The target is a PadR family transcriptional regulator.

Target sequence: MALPKSELPQGTLDMLILRVVALGPIHGYAIAQRIRQISRYSLQVMQGSLYPALHRLENKGRLAAEWRESDTGREAKFYRLTPKGRAQLRAETANWTRLSKKIAFFLRAAEGETA

Starting binder sequence: MSKEEAKRGAEILKEVEKREDNREAREGAKLLREFFEALGKGKEEGREYAKNMSEEDKFLIEAFFDLREMGDVKMSDEDFELLIEILKRFIEEN

This is the structural model for those sequences.
Amino acid sequence: MALPKSELPQGTLDMLILRVVALGPIHGYAIAQRIRQISRYSLQVMQGSLYPALHRLENKGRLAAEWRESDTGREAKFYRLTPKGRAQLRAETANWTRLSKKIAFFLRAAEGETA
Amino acid sequence: MSKEEAKRGAEILKEVEKREDNREAREGAKLLREFFEALGKGKEEGREYAKNMSEEDKFLIEAFFDLREMGDVKMSDEDFELLIEILKRFIEEN
């Protein structure tokens, strides 16, 4: 229960968005559902945090978008990963892996001191 | 919810729809304007319009409000509060 019930930390959400979009073009509504599915509903994505993150990532050139006809016949905005976005995803995945290993080491060491 | 307030909201959104360069803002404003025009005709017309909104439509309306809060849609606070109030009252009644 480390994550807040109402939203993910901003940097964590950005990485999850980039990971989902890397799987293929997807529109904004579906991104939140895919995050929930992949995490087996262990992650909460609040709608109020999703669009600002998508907007920010697009403005920074990490996502690109186009309007395409959806299943309902109305055009929807589909996002895809840019080369910059792919580079950011790789870097952040590596950083997360590194950080998680350091924290795990610290927690094991701290447990040994209290034993 | 008065029909007059819904019609006023629709007129605000019509002006936003005309002036905004951002397609998401225009499409969100268009959807919300159509909804308020339905509300201006009557409660049942508004309910029917809302019932037929897809999840994509709802996401785009939410994006419109997010864009306004981020400063990417120019609108007075007074007008913005009216739009919010119309939606709140509809949700509370339905």
């Amino acid at each position: 229960m480390a994550l807040p019930k109402s939203e993910l930390p901003q940097g964590t959400l950005d990485m999850l968005i980039l990971r989902v979009v890397a799987l293929g073009p997807i529109h904004g509504y579906a991104i939140a559902q895919r995050i929930r599915q992949i995490s087996r509903y262990s992650l909460q994505v609040m709608q109020g945090s999703l669009y600002p993150a998508l907007h920010r990532l697009e403005n920074k050139g990490r996502l690109a978008a186009e309007w395409r006809e959806s299943d309902t016949g109305r055009e929807a905005k589909f996002y895809r990963l840019t080369p910059k976005g792919r580079a950011q995803l790789r870097a952040e995945t590596a950083n997360w892996t590194r950080l998680s290993k350091k924290i795990a080491f610290f927690l094991r060491a701290a447990e040994g001191e209290t034993a | 919810m008065s029909k007059e307030e819904a019609k006023r909201g629709a007129e605000i959104l019509k002006e936003v729809e005309k002036r905004e360069d951002n397609r998401e803002a225009r499409e969100g404003a268009k959807l919300l304007r159509e909804f308020f025009e339905a509300l201006g005709k009557g409660k049942e017309e508004g309910r029917e319009y809302a019932k037929n909104m897809s999840e994509e439509d709802k996401f785009l309306i939410e994006a419109f409000f997010d864009l306004r809060e981020m400063g990417d849609v120019k609108m007075s606070d007074e007008d913005f509060e009216l739009l919010i109030e119309i939606l709140k009252r509809f949700i509370e009644e339905n």

Everything said here about structures and binding is computed, not measured.

## Mutant 1: D66Q and D72E

With D66Q and D72E, computed binding goes up relative to the starting minibinder. Asp66, in the binder's fourth helix, lies against the target's Tyr51 and Pro52. Glutamine keeps both contacts and adds a hydrogen bond to the backbone of target Gly48. At loop position 72, glutamate preserves aspartate's hydrogen bond to target His55. Extra reach may help at either site. This mutant becomes the parent, the design on which further swaps are made and judged.

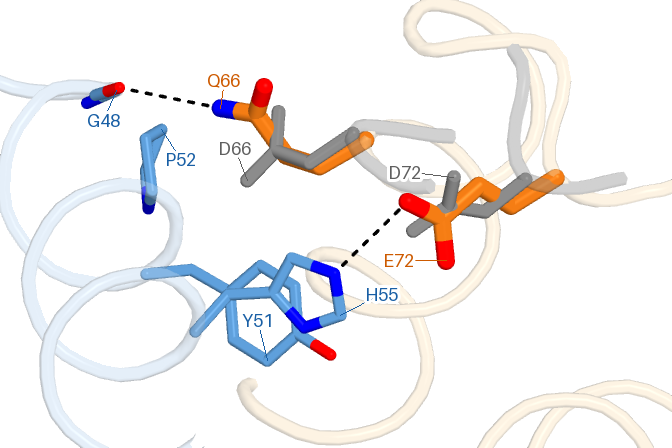
D66Q and D72E, with old side chains gray, new ones orange, and target Gly48, Tyr51, Pro52 and His55 blue. Dashes in these pictures mark polar contacts in a single prediction; the description keeps to bonds found in a majority of the models.

## Mutant 2: E56R and L60I

E56R with L60I gives a far poorer predicted binder. In the parent's helix 4, Glu56 hydrogen-bonds to target His27, while Leu60 has no consistent partner. The mutant cannot be placed reliably on the target, so its contacts are unknown. Isoleucine branches near the backbone and suits helices less well than leucine, but either swap could be responsible. The parent stays.

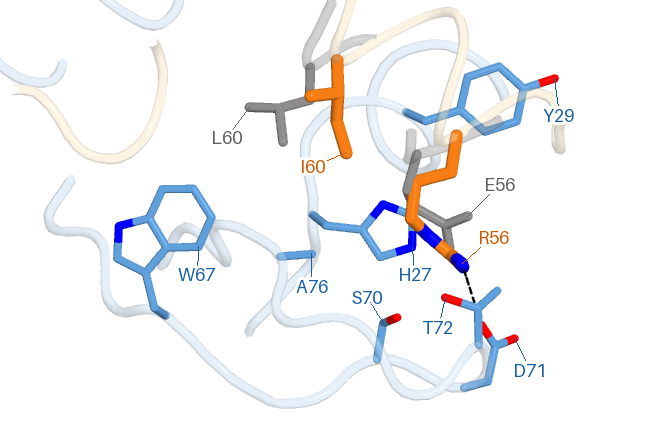
E56R and L60I near target His27, Tyr29, Trp67 and Ala76.

## Mutant 3: E56R and E69K

The mutant carrying E56R and E69K comes out ahead in the prediction and becomes the parent. Binder Arg56 gives up glutamate's bond to target His27, lies against target Tyr29 and Arg74, and hydrogen-bonds to the backbone of target Glu75. These contacts may outweigh the repulsion between the two arginines. Position 69, also in helix 4, makes no lasting contact before or after.

Elsewhere, binder Leu60 now meets target Trp67, while binder Phe59 loses target Leu50. Since Arg56 is acceptable here, suspicion for the previous result falls on L60I, although E69K may also contribute to the difference.

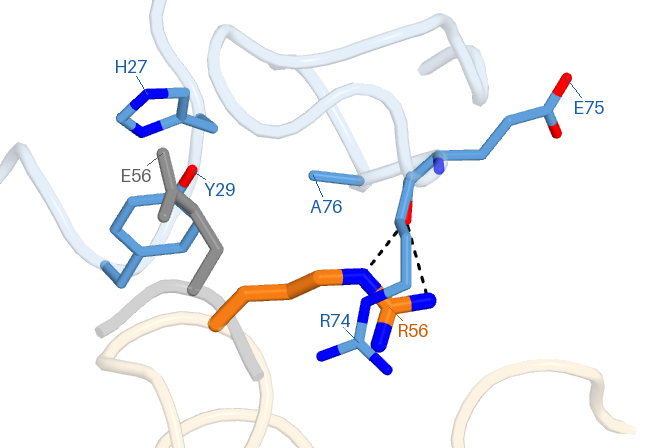
E56R among target His27, Tyr29, Arg74, Glu75 and Ala76.

## Mutant 4: Q66E and L67E

After Q66E and L67E, computed binding goes down sharply, and neither swap is kept. Both helix 4 positions still touch target Tyr51, and the new Glu67 even hydrogen-bonds to it, but binder Met70 loses contact with target Pro52. A likely cost is partly burying two neighbouring negative charges against aromatic and proline rings. A new hydrogen bond need not repay the loss of water around a carboxylate.

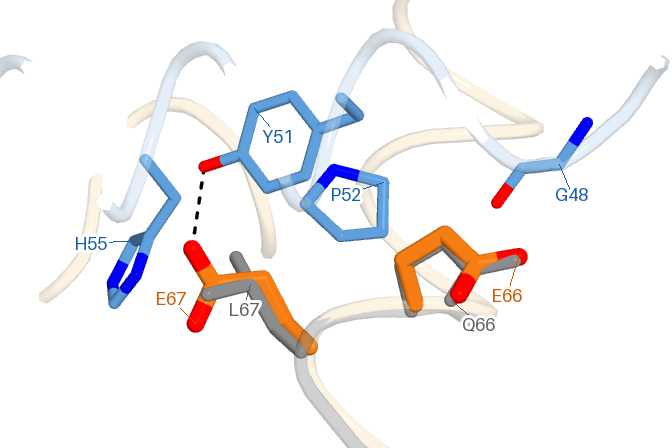
Q66E and L67E beside target Gly48, Tyr51, Pro52 and His55.

## Mutant 5: F59L and E62M

F59L and E62M make the design much less likely to bind, by the model. In the parent's helix 4, Phe59 nestles among target Gly28, Tyr29, Tyr51 and Leu54, whereas Glu62 only grazes target Gly48. No dependable arrangement emerges for the mutant. Leucine may be too small to span the surface that the ring covers, though its effect is not isolated. Both swaps are dropped.

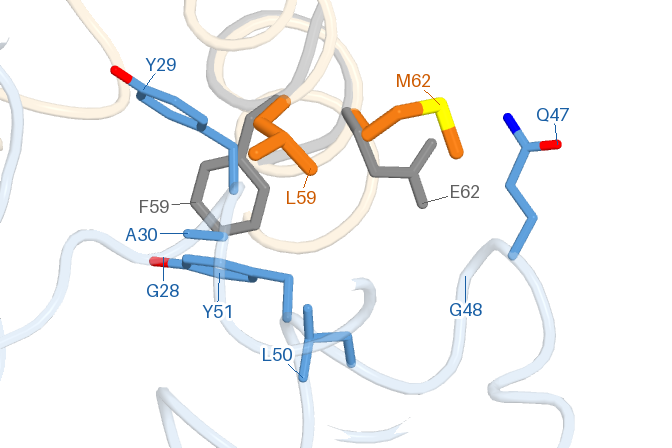
F59L and E62M overlaid on the parent's pose, near target Gly28, Tyr29, Gly48 and Tyr51.

## Mutant 6: E62R and Q66L

Combining E62R with Q66L puts the mutant far behind in the prediction, so the parent stands. The swaps reverse a charge beside target Gly48 and remove a polar amide beside target Tyr51 and Pro52. Leucine's side chain cannot form the hydrogen bond that binder Gln66 made in mutant 1. That may matter, but the mutant's placement is too uncertain to show a cause.

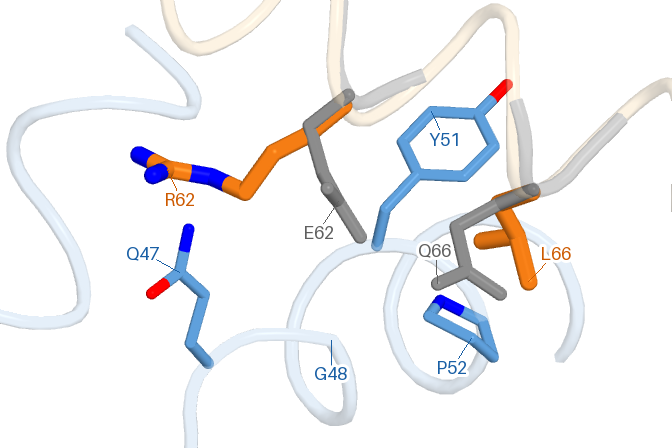
E62R and Q66L superimposed on the parent's pose, with target Gln47, Gly48, Tyr51 and Pro52.

## Mutant 7: R23E and E27D

Two swaps in helix 2, R23E and E27D, yield a much poorer predicted binder and are discarded. The parent's Arg23 and Glu27 both rest on target Trp67, and Arg23 forms a salt bridge with target Glu75. The mutant has no trustworthy pose. Plausibly, glutamate at 23 turns attraction into repulsion, while the shorter aspartate at 27 struggles to reach the tryptophan.

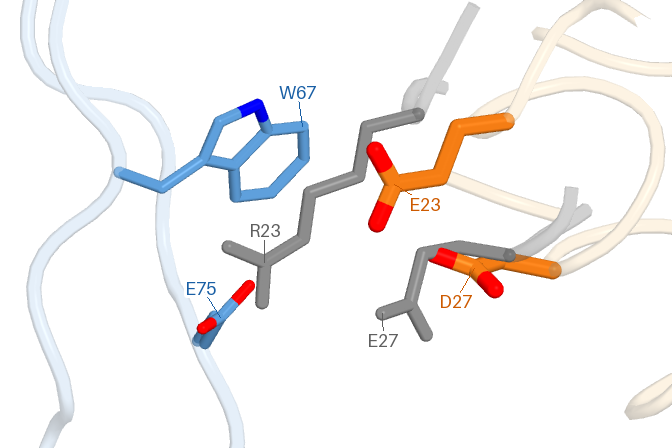
R23E and E27D next to target Trp67 and Glu75.

## Mutant 8: L60I and M70H

With L60I and M70H, computed binding falls steeply, leaving the parent in place. In helix 4, Leu60 contacts target Trp67, and Met70 lies across target Tyr51, Pro52 and His55. The new contacts cannot be read reliably. A rigid, polar histidine may fit poorly where flexible methionine sat, and L60I has now appeared in two large losses, though never alone.

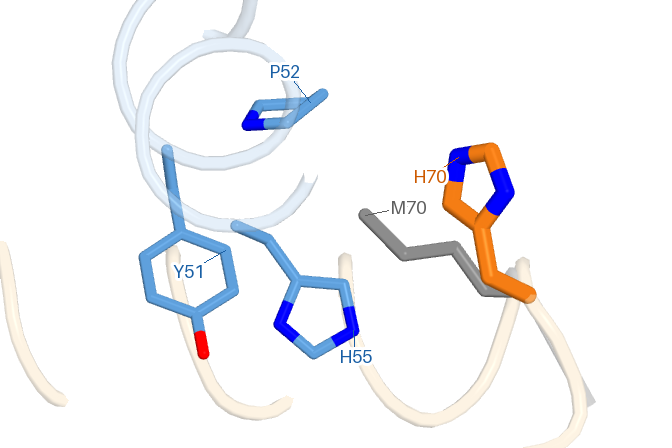
M70H laid over the parent's pose, with target Tyr51, Pro52 and His55.

## Mutant 9: R56E and A63K

The R56E and A63K mutant is far less likely to bind, by the model, and is set aside. It finds no convincing position on the target. R56E removes the arginine that reaches target Tyr29, Arg74 and Glu75, yet earlier designs docked with glutamate there. This suggests trouble at binder Ala63, which sits against target Tyr51 and may have no room to grow into lysine.

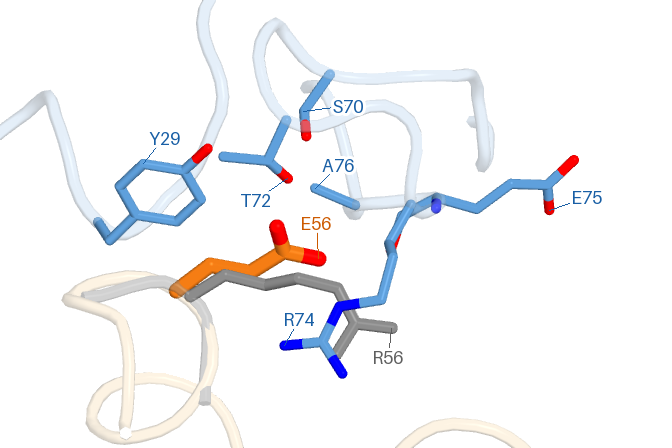
R56E mapped onto the parent's pose, near target Tyr29, Arg74, Glu75 and Ala76.

## Mutant 10: F59L and E62L

Pairing F59L with E62L sends computed binding far down, and the parent is retained. As in mutant 5, the complex is uncertain. Both mutants lose the ring that contacts target Tyr29 and Tyr51, and both put a hydrophobic residue in place of the glutamate near target Gly48. The two explanations therefore remain entangled.

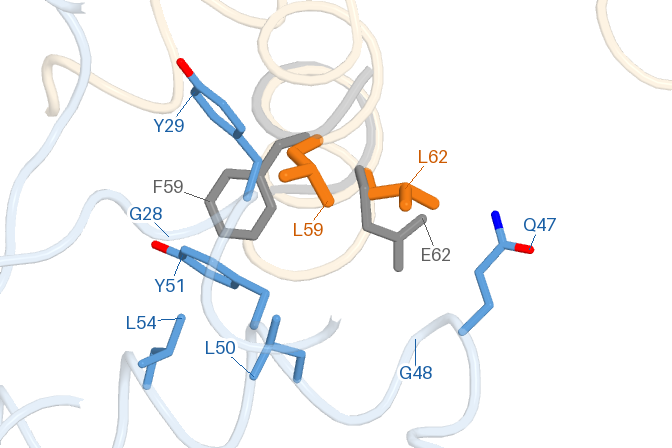
F59L and E62L overlaid on the parent's pose, with target Tyr29, Gly48, Tyr51 and Leu54.

## Mutant 11: E24Q and E55Q

E24Q and E55Q leave the design well behind in the prediction, and neither is carried forward. Binder Glu24, in helix 2, hydrogen-bonds to target Tyr51, touches target Trp67 and forms a salt bridge with target Lys77. Binder Glu55, in helix 4, leans on target Tyr29. Glutamine keeps roughly the same shape without the charge, so the lost salt bridge is a reasonable suspect, although there is no reliable mutant pose to confirm it.

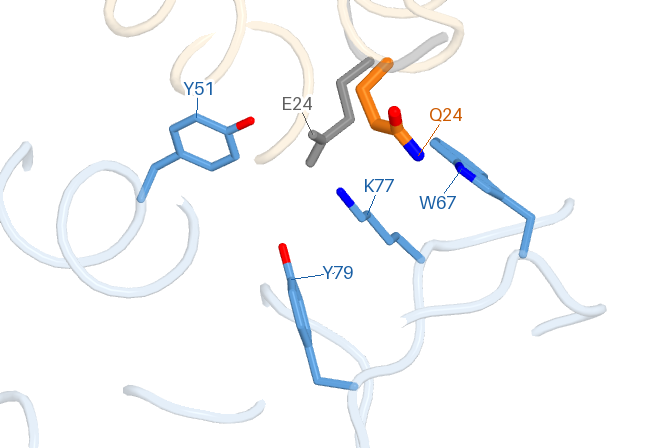
E24Q superimposed on the parent's pose, among target Tyr51, Trp67, Lys77 and Tyr79.

## Mutant 12: F59L and L67F

F59L together with L67F produces a far poorer predicted binder, so the parent is unchanged. Both original residues contact target Tyr51, and the mutant cannot be docked with confidence. A ring at 67 apparently does not make up for removing the one at 59. F59L now accompanies a loss even with binder Glu62 intact.

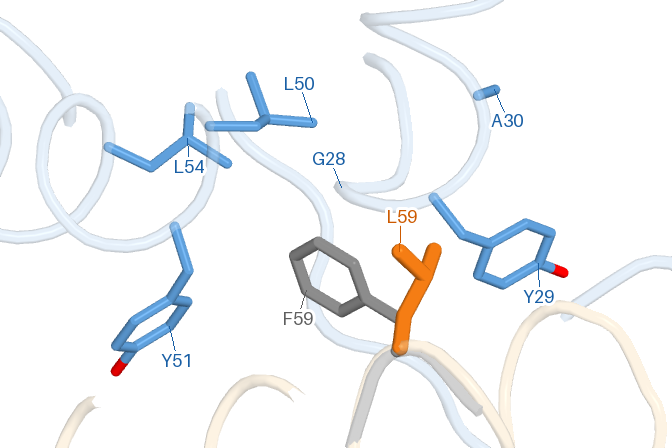
F59L laid over the parent's pose, beside target Gly28, Tyr29, Tyr51 and Leu54.

## Mutant 13: L39A and F65L

L39A and F65L make the design more likely to bind, by the model, and it becomes the parent. Neither position 39 in helix 2 nor position 65 in helix 4 holds a target contact before or after. New contacts arise elsewhere: binder Arg56 with target Ala76, binder Gln66 with target Gly48, and binder Leu67 with target His55. Smaller side chains may let the helices settle differently, an indirect effect that cannot be assigned to either swap.

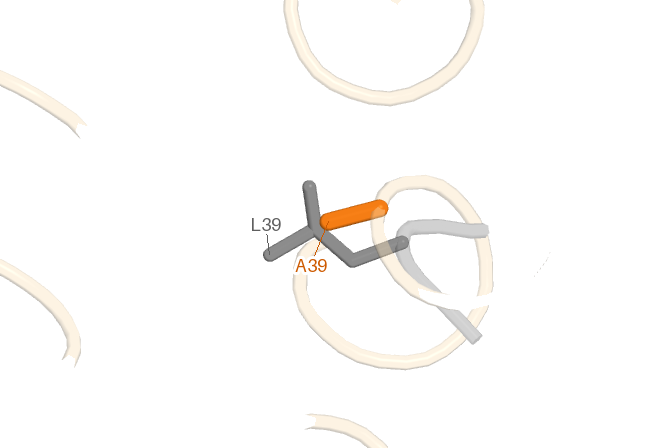
L39A, with no target residue near enough to be drawn.

## Mutant 14: A63S and E72H

With A63S and E72H, the mutant comes out far behind in the prediction and is not kept. Serine only brushes target Tyr51, against which alanine sat snugly. Histidine at 72 loses glutamate's hydrogen bond to target His55 and hardly reaches that residue. The binder shifts, and its Gln66 and Leu67 lose their newly gained contacts. Position 63 may need a nonpolar surface, and position 72 an acidic hydrogen-bond acceptor.

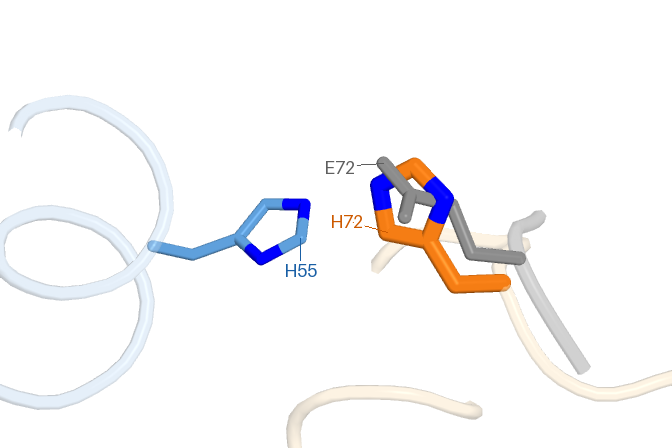
E72H beside target His55.

## Mutant 15: F59Y and L60A

Swapping in F59Y and L60A lowers computed binding greatly, and the parent remains. Tyrosine adds a hydroxyl where binder Phe59 fits among target Gly28, Tyr29, Tyr51 and Leu54. Alanine removes most of the side chain that meets target Trp67. Crowding at one site or a gap at the other could explain the loss, but the mutant's pose is unresolved.

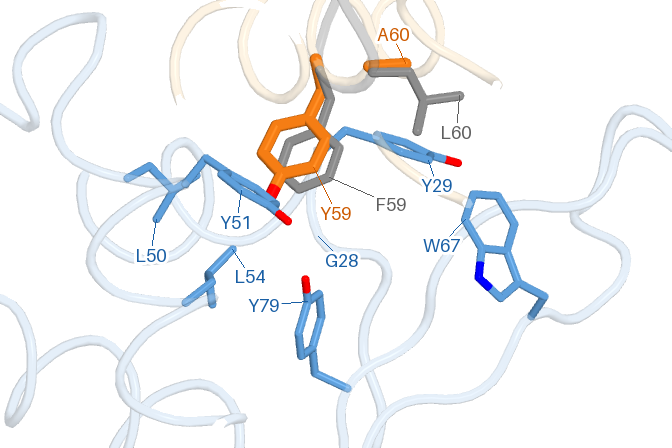
F59Y and L60A mapped onto the parent's pose, with target Tyr29, Tyr51, Leu54 and Trp67.

## Mutant 16: R56E and F59L

The R56E and F59L mutant is a much poorer predicted binder, and both swaps are dropped. Binder Glu56 retains only target Ala76, losing arginine's contacts with Tyr29, Arg74 and Glu75. Binder Leu59 retains only target Gly28, losing Tyr29, Tyr51 and Leu54. Binder Met70 also parts from target Tyr51. This supports the inference that leucine cannot cover phenylalanine's site, though both swaps shed contacts.

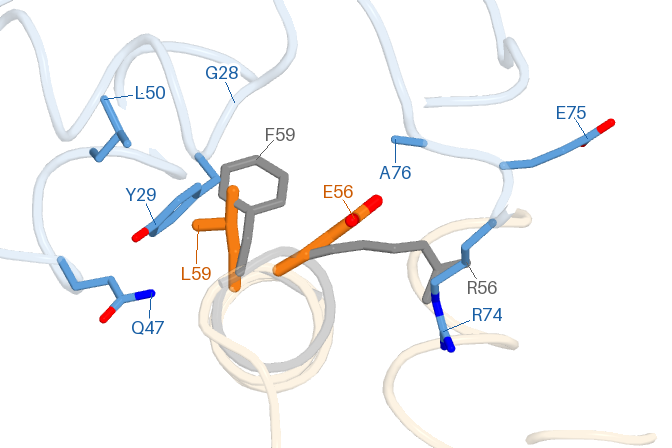
R56E and F59L near target Gly28, Tyr29, Arg74, Glu75 and Ala76.

## The resulting design

Mutant 13 is the best design overall, carrying L39A, E56R, F65L, D66Q, E69K and D72E. It is a far better predicted binder than the start, and its interface is modelled with confidence.

Final binder sequence: MSKEEAKRGAEILKEVEKREDNREAREGAKLLREFFEAAGKGKEEGREYAKNMSERDKFLIEAFLQLRKMGEVKMSDEDFELLIEILKRFIEEN

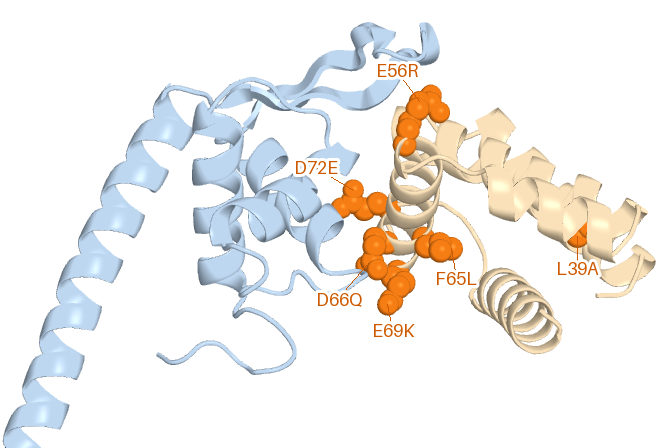
The whole final complex, with the target pale blue, the binder pale orange, and side chains that differ from the start as orange spheres.

The predictions favor a binder that surrounds target Tyr51 with nonpolar side chains from helix 4: phenylalanine at 59, a small alanine at 63, leucine at 67 and flexible methionine at 70. Binder Leu60, Arg23 and Glu27 cover target Trp67. Around this core, binder Arg23, Glu24 and Asp57 pair with the opposite charges of target Glu75, Lys77 and Arg74, respectively. Long polar side chains supply hydrogen bonds, from binder Arg56 and Gln66 to the target backbone at Glu75 and Gly48, and from binder Glu72 to target His55.

Because the swaps came in pairs, rules for single positions remain inferences. The predictions disfavor replacing binder Phe59 or Leu60, putting polar or charged residues at 63, 67 or 70, and removing the charges that form salt bridges. They favor keeping that core intact while adjusting its polar rim and the residues behind it.